Interviewer: The target is a DNA-binding HxlR family transcriptional regulator from Methanococcus maripaludis: MLINLLSKKHVKEIMTFLNESGEVHYSMIQKSLKINKGTLSSLLLLLIENEIVEKRKDETDGDEGLIKTFYYLTEYGKDVMGLFELEKALENRDNK

The starting design is an 88-residue minibinder: QEKESKEERRERLMKEFLRALRKVVSRANPRIVNRIKRKLKSGEGSPKEARRELRKFYAFLERADKAAEKALENDDLDKLEAIIEALQ

In silico complex, binder last:
Amino acid sequence: MLINLLSKKHVKEIMTFLNESGEVHYSMIQKSLKINKGTLSSLLLLLIENEIVEKRKDETDGDEGLIKTFYYLTEYGKDVMGLFELEKALENRDNK
Amino acid sequence: QEKESKEERRERLMKEFLRALRKVVSRANPRIVNRIKRKLKSGEGSPKEARRELRKFYAFLERADKAAEKALENDDLDKLEAIIEALQ
Repeated sequence: MLINLLSKKHVKEIMTFLNESGEVHYSMIQKSLKINKGTLSSLLLLLIENEIVEKRKDETDGDEGLIKTFYYLTEYGKDVMGLFELEKALENRDNK
Repeated sequence: QEKESKEERRERLMKEFLRALRKVVSRANPRIVNRIKRKLKSGEGSPKEARRELRKFYAFLERADKAAEKALENDDLDKLEAIIEALQ
């Protein structure tokens, strides 16, 4: 489940983007990563089901009647990113 | 599971498995991730040994993940519960 999810196309990109950006709108993820809407929605759902990502609805200000949905990494998601970042750092240090 | 159907027990145990994995991953951060990151920045680490340790940890996670998937596929909830206990 976890390892298989991390192996899916775009999943690490989505997690990296959220880790760097904090809370972001759905459309910002789509535009920044250029991921098909159907694919992005499916991956976000899987990430939420695995408790790596969470969504929050923001009604605190802005437009009347507009509800914006933000996505962000959970603490678990950040811990998983720590493993991923270490893996990348070790790959960049060469394989010797 | 008195009011809990077999399908409800399955869903609960799947969530418990994810929580158990979460605890395993959280324990790895102070012991492995943060320590090795600090050593790599200072130039004091052994990248080869760090890679081996991280790879062993990923292999452990992959084994647990596949075992849980297999248990769910076979509807063997007792085995899934045993896997959860082993992650403690």

Where do they meet?

Designer: Binder helices 1 and 2 cover the target's N-terminus and a mostly helical stretch from Y76 to R93, where the target's hydrophobic L83, L86 and L90 lie beside acidic D79 and E85. All structures and binding effects here are predictions, not measurements.

Interviewer: Binder R22 rests on target Y76, and binder P47 on target R93. My budget only covers improved binding. Does R22M/P47N qualify?

Designer: It doesn't; predicted binding drops sharply. No reliable pose emerges, so contacts can't show which mutation is responsible.

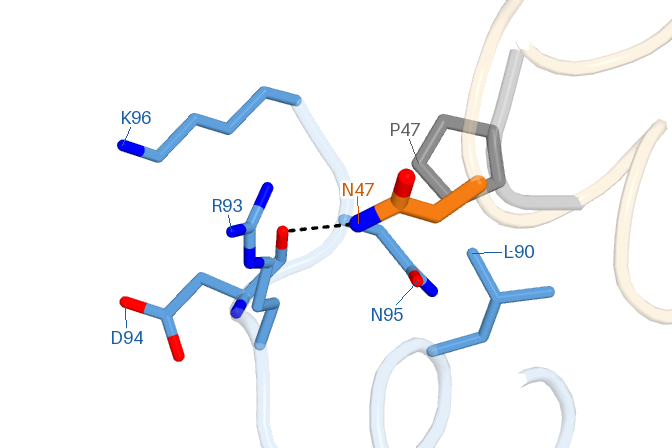
P47N near target L90 and R93, with the old side chain gray, the new one orange and target residues blue. Throughout, dashed lines are the polar contacts of just the one model drawn; the description keeps to bonds found in a majority of the models.

Interviewer: Binder L40 contacts target L90, R51 grazes target L90 and D94, and D65 hydrogen-bonds to the target's M1–I3 backbone. Before I order L40K/R51Y/D65K, does it hurt?

Designer: Yes, predicted binding suffers badly, with no dependable pose. Aspartate can accept hydrogen bonds from backbone amides and lysine cannot, which may contribute.

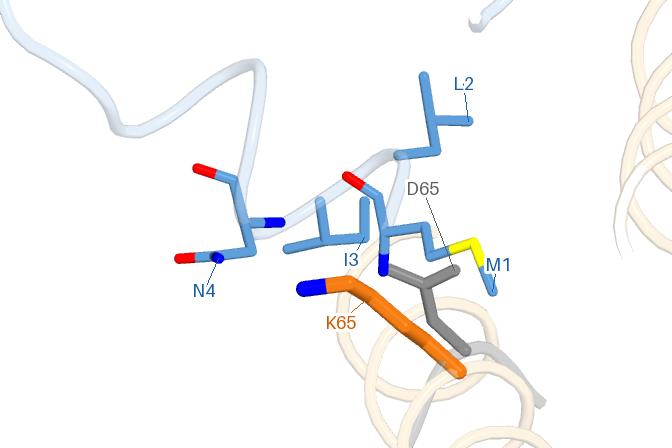
D65K, overlaid on the earlier pose, beside target M1 through N4.

Interviewer: Binder L18 skims target E49 and N50, while I36 sits against target L86. Does L18K/I36A improve complementarity?

Designer: Yes, modelled binding improves, making this the current lead. Both positions keep their contacts. Lysine may suit the acidic target E49, or alanine may fit more easily against target L86.

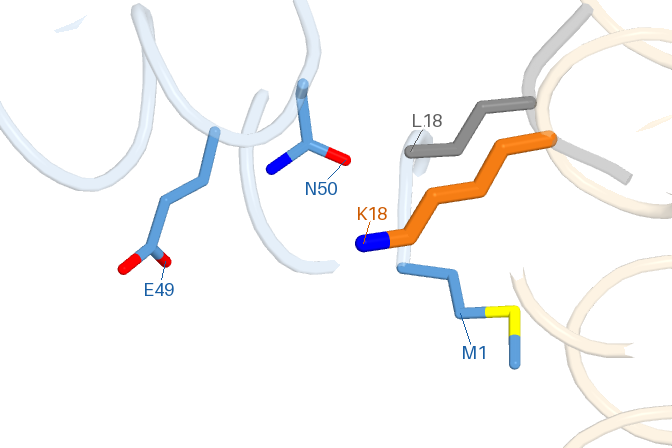
L18K beside target M1, E49 and N50.

Interviewer: Binder V33 contacts target G82 and L83; I32 and A68 graze target L86 and M1, respectively. Rate I32Y/V33M/A68W as positive, negative or null for affinity.

Designer: Negative, the predictions say. M33 meets target L83 and L86, Y32 finds no lasting partner, and W68 still only grazes target M1. Contacts shift elsewhere, so the added bulk may reseat the binder.

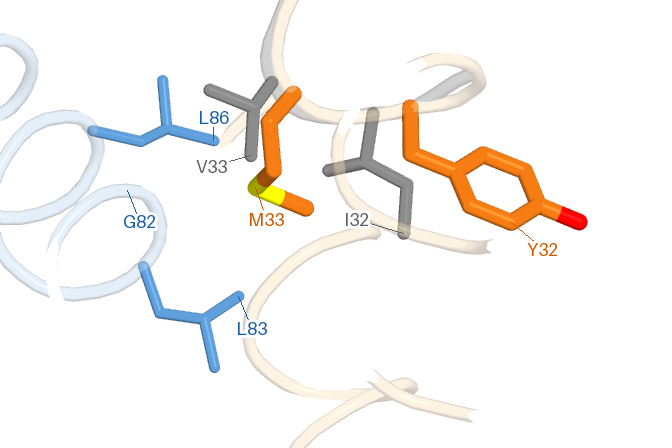
V33M and I32Y near target G82, L83 and L86.

Interviewer: On binder helix 2, Y58 contacts target L83, E62 meets target I3, and L72 skims target M1. Does Y58T/E62Y/L72F earn a place in my budget?

Designer: It doesn't; expected binding goes down. Y62 and F72 keep similar contacts, but T58 loses its hold. Threonine may be too short to replace the ring.

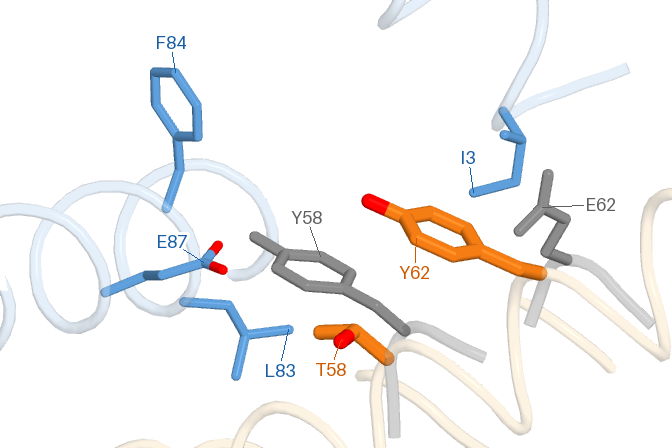
Y58T and E62Y with target I3, L83, F84 and E87.

Interviewer: Binder F57 lies against target L83, E62 against target I3, and A68 brushes target M1. Would F57I/E62Q/A68R hurt binding?

Designer: Yes, predicted binding suffers greatly. I57 retains target L83 and R68 stays peripheral, but Q62 hardly reaches target I3. Binder D65 also loses its hydrogen bond to target L2, suggesting a loosened grip on the N-terminus.

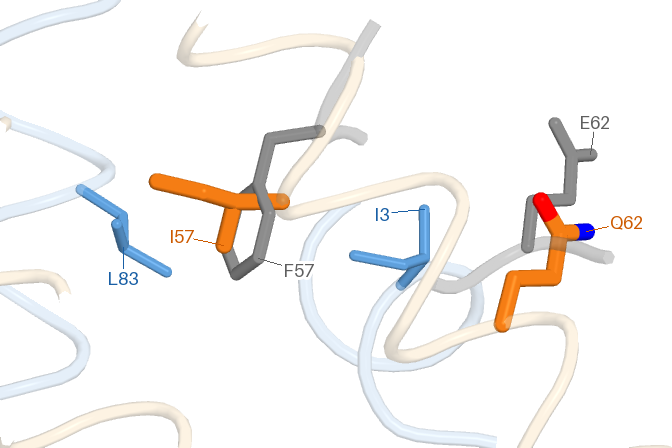
F57I and E62Q with target I3 and L83.

Interviewer: Binder L21 contacts target L2, while binder K48 has no consistent partner. Does L21T/K48R improve the fit?

Designer: Yes, computed binding improves, and this becomes the current lead. T21 still meets target L2, and R48 stays off the interface. The contacts don't explain the gain.

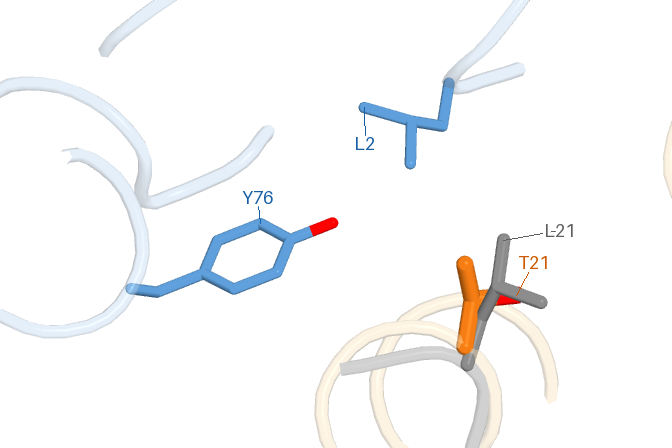
L21T beside target L2 and Y76.

Interviewer: Binder N29 hydrogen-bonds to target D79, and A36 touches target L86. How do you rate N29L/A36V for affinity?

Designer: Strongly negative, by prediction. L29 moves to target L83, which binder F57 stops touching, while V36 keeps target L86. Leucine's side chain cannot hydrogen-bond, a plausible cost, though renewed bulk at binder position 36 could also matter.

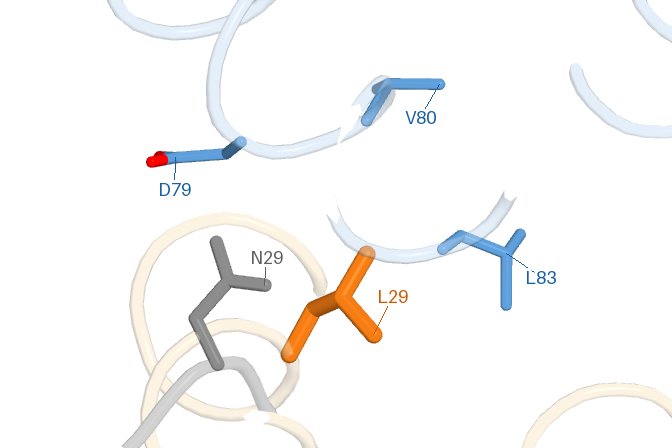
N29L near target D79, V80 and L83.

Interviewer: Binder R22 now salt-bridges to target E51 and contacts target Y76. V25 rests on target Y76 and D79, and binder S26 hydrogen-bonds to that aspartate. Does R22Q/V25A/S26E qualify for my budget?

Designer: It doesn't; predicted binding falls steeply, leaving no trustworthy pose. Removing a positive charge, shrinking the valine and placing glutamate near target D79 could each contribute.

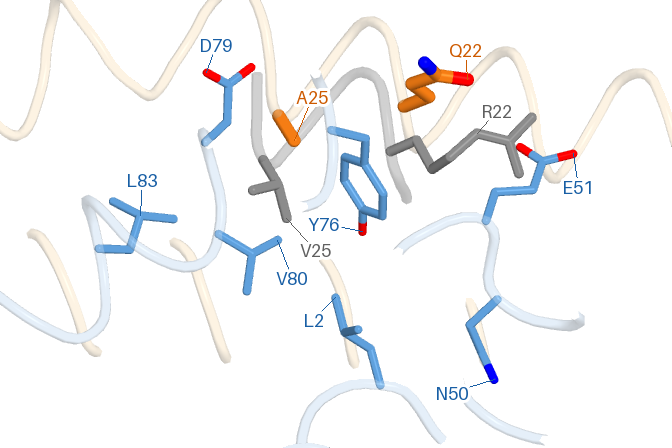
R22Q and V25A near target E51, Y76 and D79.

Interviewer: Binder Y58 contacts target L83, while K79, on binder helix 3, has no lasting contact. Before Y58F/K79R goes on the order sheet, does it hurt?

Designer: No, it's predicted to be essentially neutral, so the current lead stays. F58 meets target L83, F84 and E87, and R79 remains uninvolved. The tyrosine hydroxyl seems dispensable.

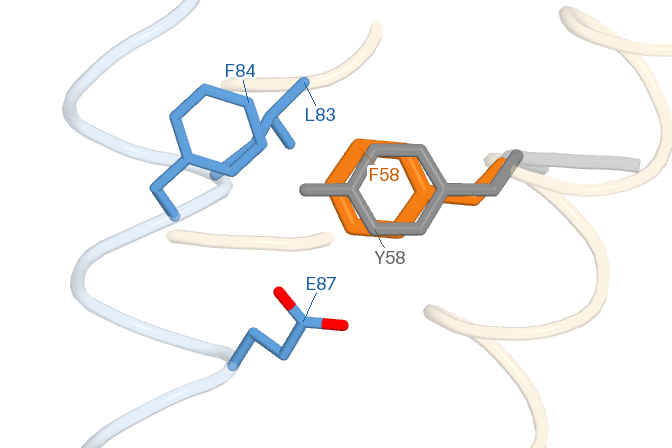
Y58F with target L83, F84 and E87.

Interviewer: Binder I32 grazes target L86, and L40 now only skims target L86, L90 and R93. Does I32V/L40V improve complementarity?

Designer: No, modelled binding worsens. V32 loses touch, although V40 contacts target R93 and hydrogen-bonds to it through the backbone. Shorter side chains may cover the target's leucines less well.

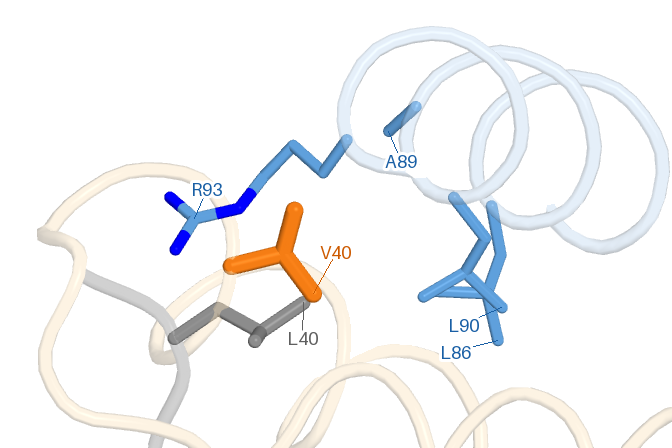
L40V near target L86, L90 and R93.

Interviewer: Binder N29 hydrogen-bonds to target D79, K37 pairs with target E85, and binder S42 has no regular contact. Is N29M/K37E/S42R positive, negative or null?

Designer: Very negative for predicted affinity. M29 touches target D79 and L83 without the hydrogen bond, E37 loses the salt bridge, and R42 finds no partner. These target acids probably favor hydrogen-bond donors and positive charges.

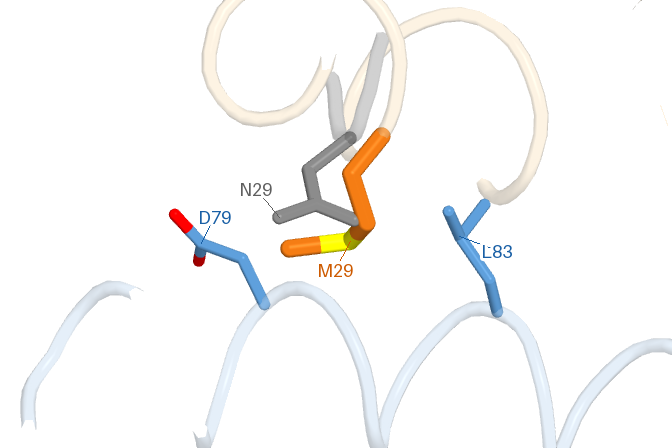
N29M beside target D79 and L83.

Interviewer: Binder F17 contacts target M1, V25 target Y76 and D79, and L54 target L86 and E87. Is F17I/V25M/L54Y worth funding?

Designer: It isn't; computed binding declines. I17 keeps target M1, M25 adds target L2, V80 and L83, and Y54 spreads further and hydrogen-bonds to target E87. Yet binder S26 and A50 lose contacts, so the larger residues may displace their neighbors.

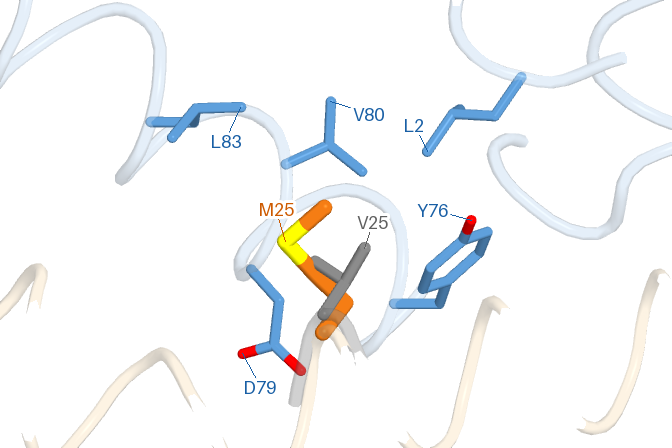
V25M among target L2, Y76, D79, V80 and L83.

Interviewer: Binder V25 sits on target Y76 and D79, and R51 salt-bridges to target D94. Does V25W/R51E harm binding?

Designer: Yes, severely in the prediction, and no convincing pose remains. Tryptophan may overcrowd the valine's site, while glutamate may repel target D94.

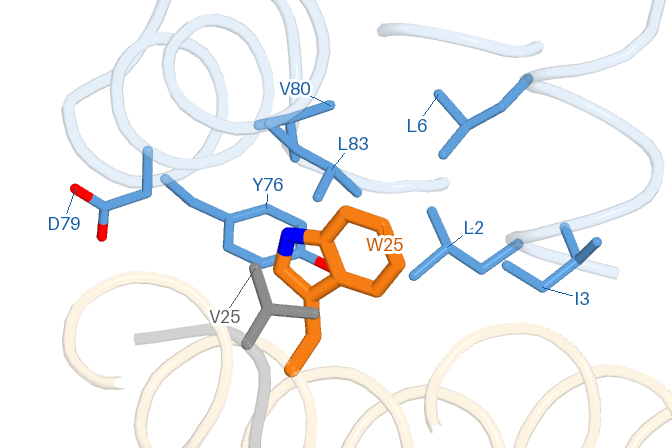
V25W near target L2, Y76, D79 and V80.

Interviewer: Binder K18 brushes target M1, E49 and N50, E69 hydrogen-bonds to the backbone of target M1, and binder K79 is uninvolved. Does K18I/E69L/K79R improve the fit?

Designer: Yes, predicted binding improves, and this is now the current lead. I18 settles against target N50 and E51, and L69 against target M1 and N4. Binder R19 gains a salt bridge to target E51 and L72 reaches target M1, though S26 loses its bond to target D79. Added hydrophobic packing is a plausible reason, since R79 still has no partner.

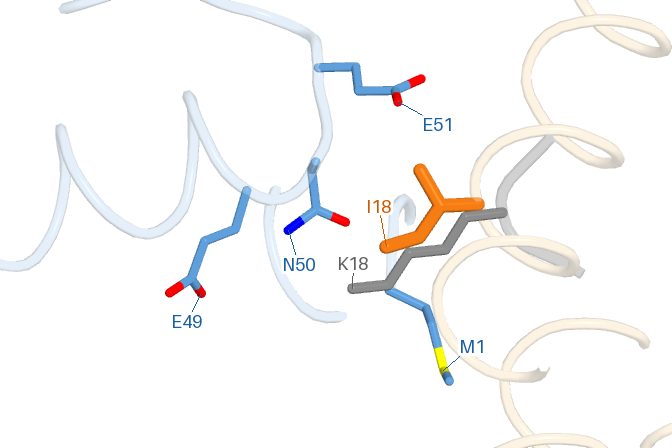
K18I beside target M1, E49, N50 and E51.

Interviewer: Binder M14 grazes target M1, R22 engages target E51 and Y76, and Y58 now skims target L83, F84 and E87. Your rating for M14Y/R22K/Y58V?

Designer: Negative, most likely, for modelled affinity. Y14 meets target M1, K22 preserves both interactions, and V58 touches target F84. These contacts offer no clear reason for the decline.

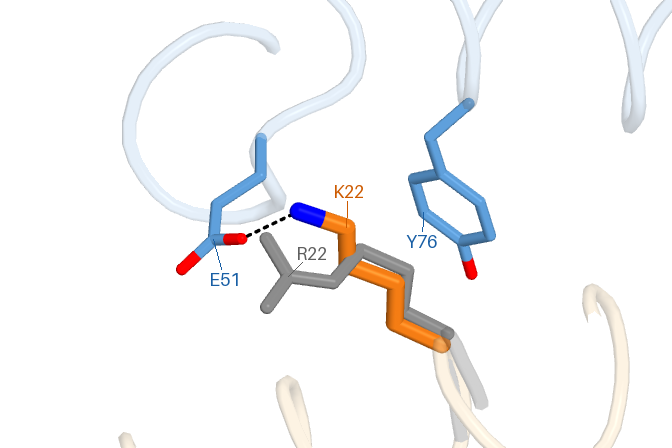
R22K with target E51 and Y76.

Interviewer: Binder I18 contacts target N50 and E51, V25 target Y76 and D79, and A50 target L90. Does I18N/V25W/A50W make the budget?

Designer: It doesn't; expected binding plunges, without a reliable pose. Both designs containing V25W behave this way, suggesting crowding, though neither isolates that mutation.

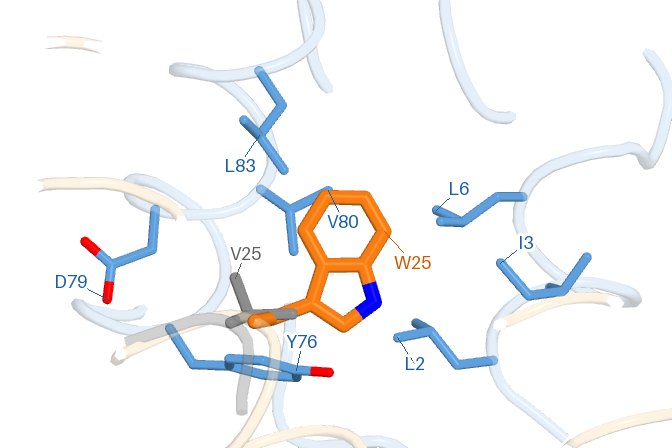
V25W near target L2, Y76, D79 and L83.

Interviewer: Binder N29 hydrogen-bonds to target D79, and V33 lies over target G82 and L83. Before I order N29L/V33T, does it hurt?

Designer: Yes, predicted binding suffers. L29 touches target D79 and L83 without hydrogen bonding, and T33 only grazes target L86. The site seems to prefer the original arrangement, polar at 29 and hydrophobic at 33.

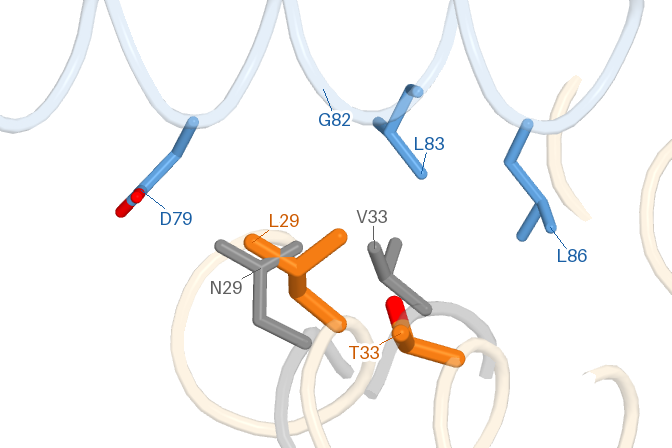
N29L and V33T with target D79, G82, L83 and L86.

Interviewer: Which design comes out best?

Designer: The one carrying L18I/L21T/I36A/K48R/E69L/K79R, predicted to bind far better than the start, with a confidently modelled interface: QEKESKEERRERLMKEFIRATRKVVSRANPRIVNRAKRKLKSGEGSPREARRELRKFYAFLERADKAALKALENDDLDRLEAIIEALQ

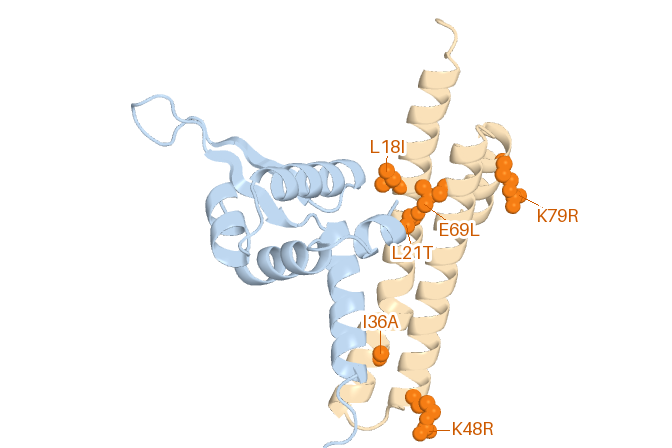
The final complex, target pale blue and binder pale orange, with side chains that differ from the start as orange spheres.

Interviewer: What does this target want from a binder?

Designer: The predictions favor enclosing its N-terminus. Binder D65 hydrogen-bonds to the backbone there, while binder F17, A68, L69 and L72 surround target M1. T21 covers target L2, and binder L61 and E62 cover target I3.

Along binder helix 1, they favor isoleucine at 18 and partners for the acids: R19 and R22 for target E51, the N29 amide for target D79, and K37 for target E85. Compact binder V25, V33, A36 and A50, with the larger L40, L54 and F57, cover target Y76, L83, L86 and L90. An aromatic ring seems preferable at binder position 58.

Because the mutations come in groups, individual preferences are inferences. Still, the predictions argue against replacing binder V25, making 29 hydrophobic, or reversing the charge at 37 or 65. Touching more of the target does not by itself improve predicted binding.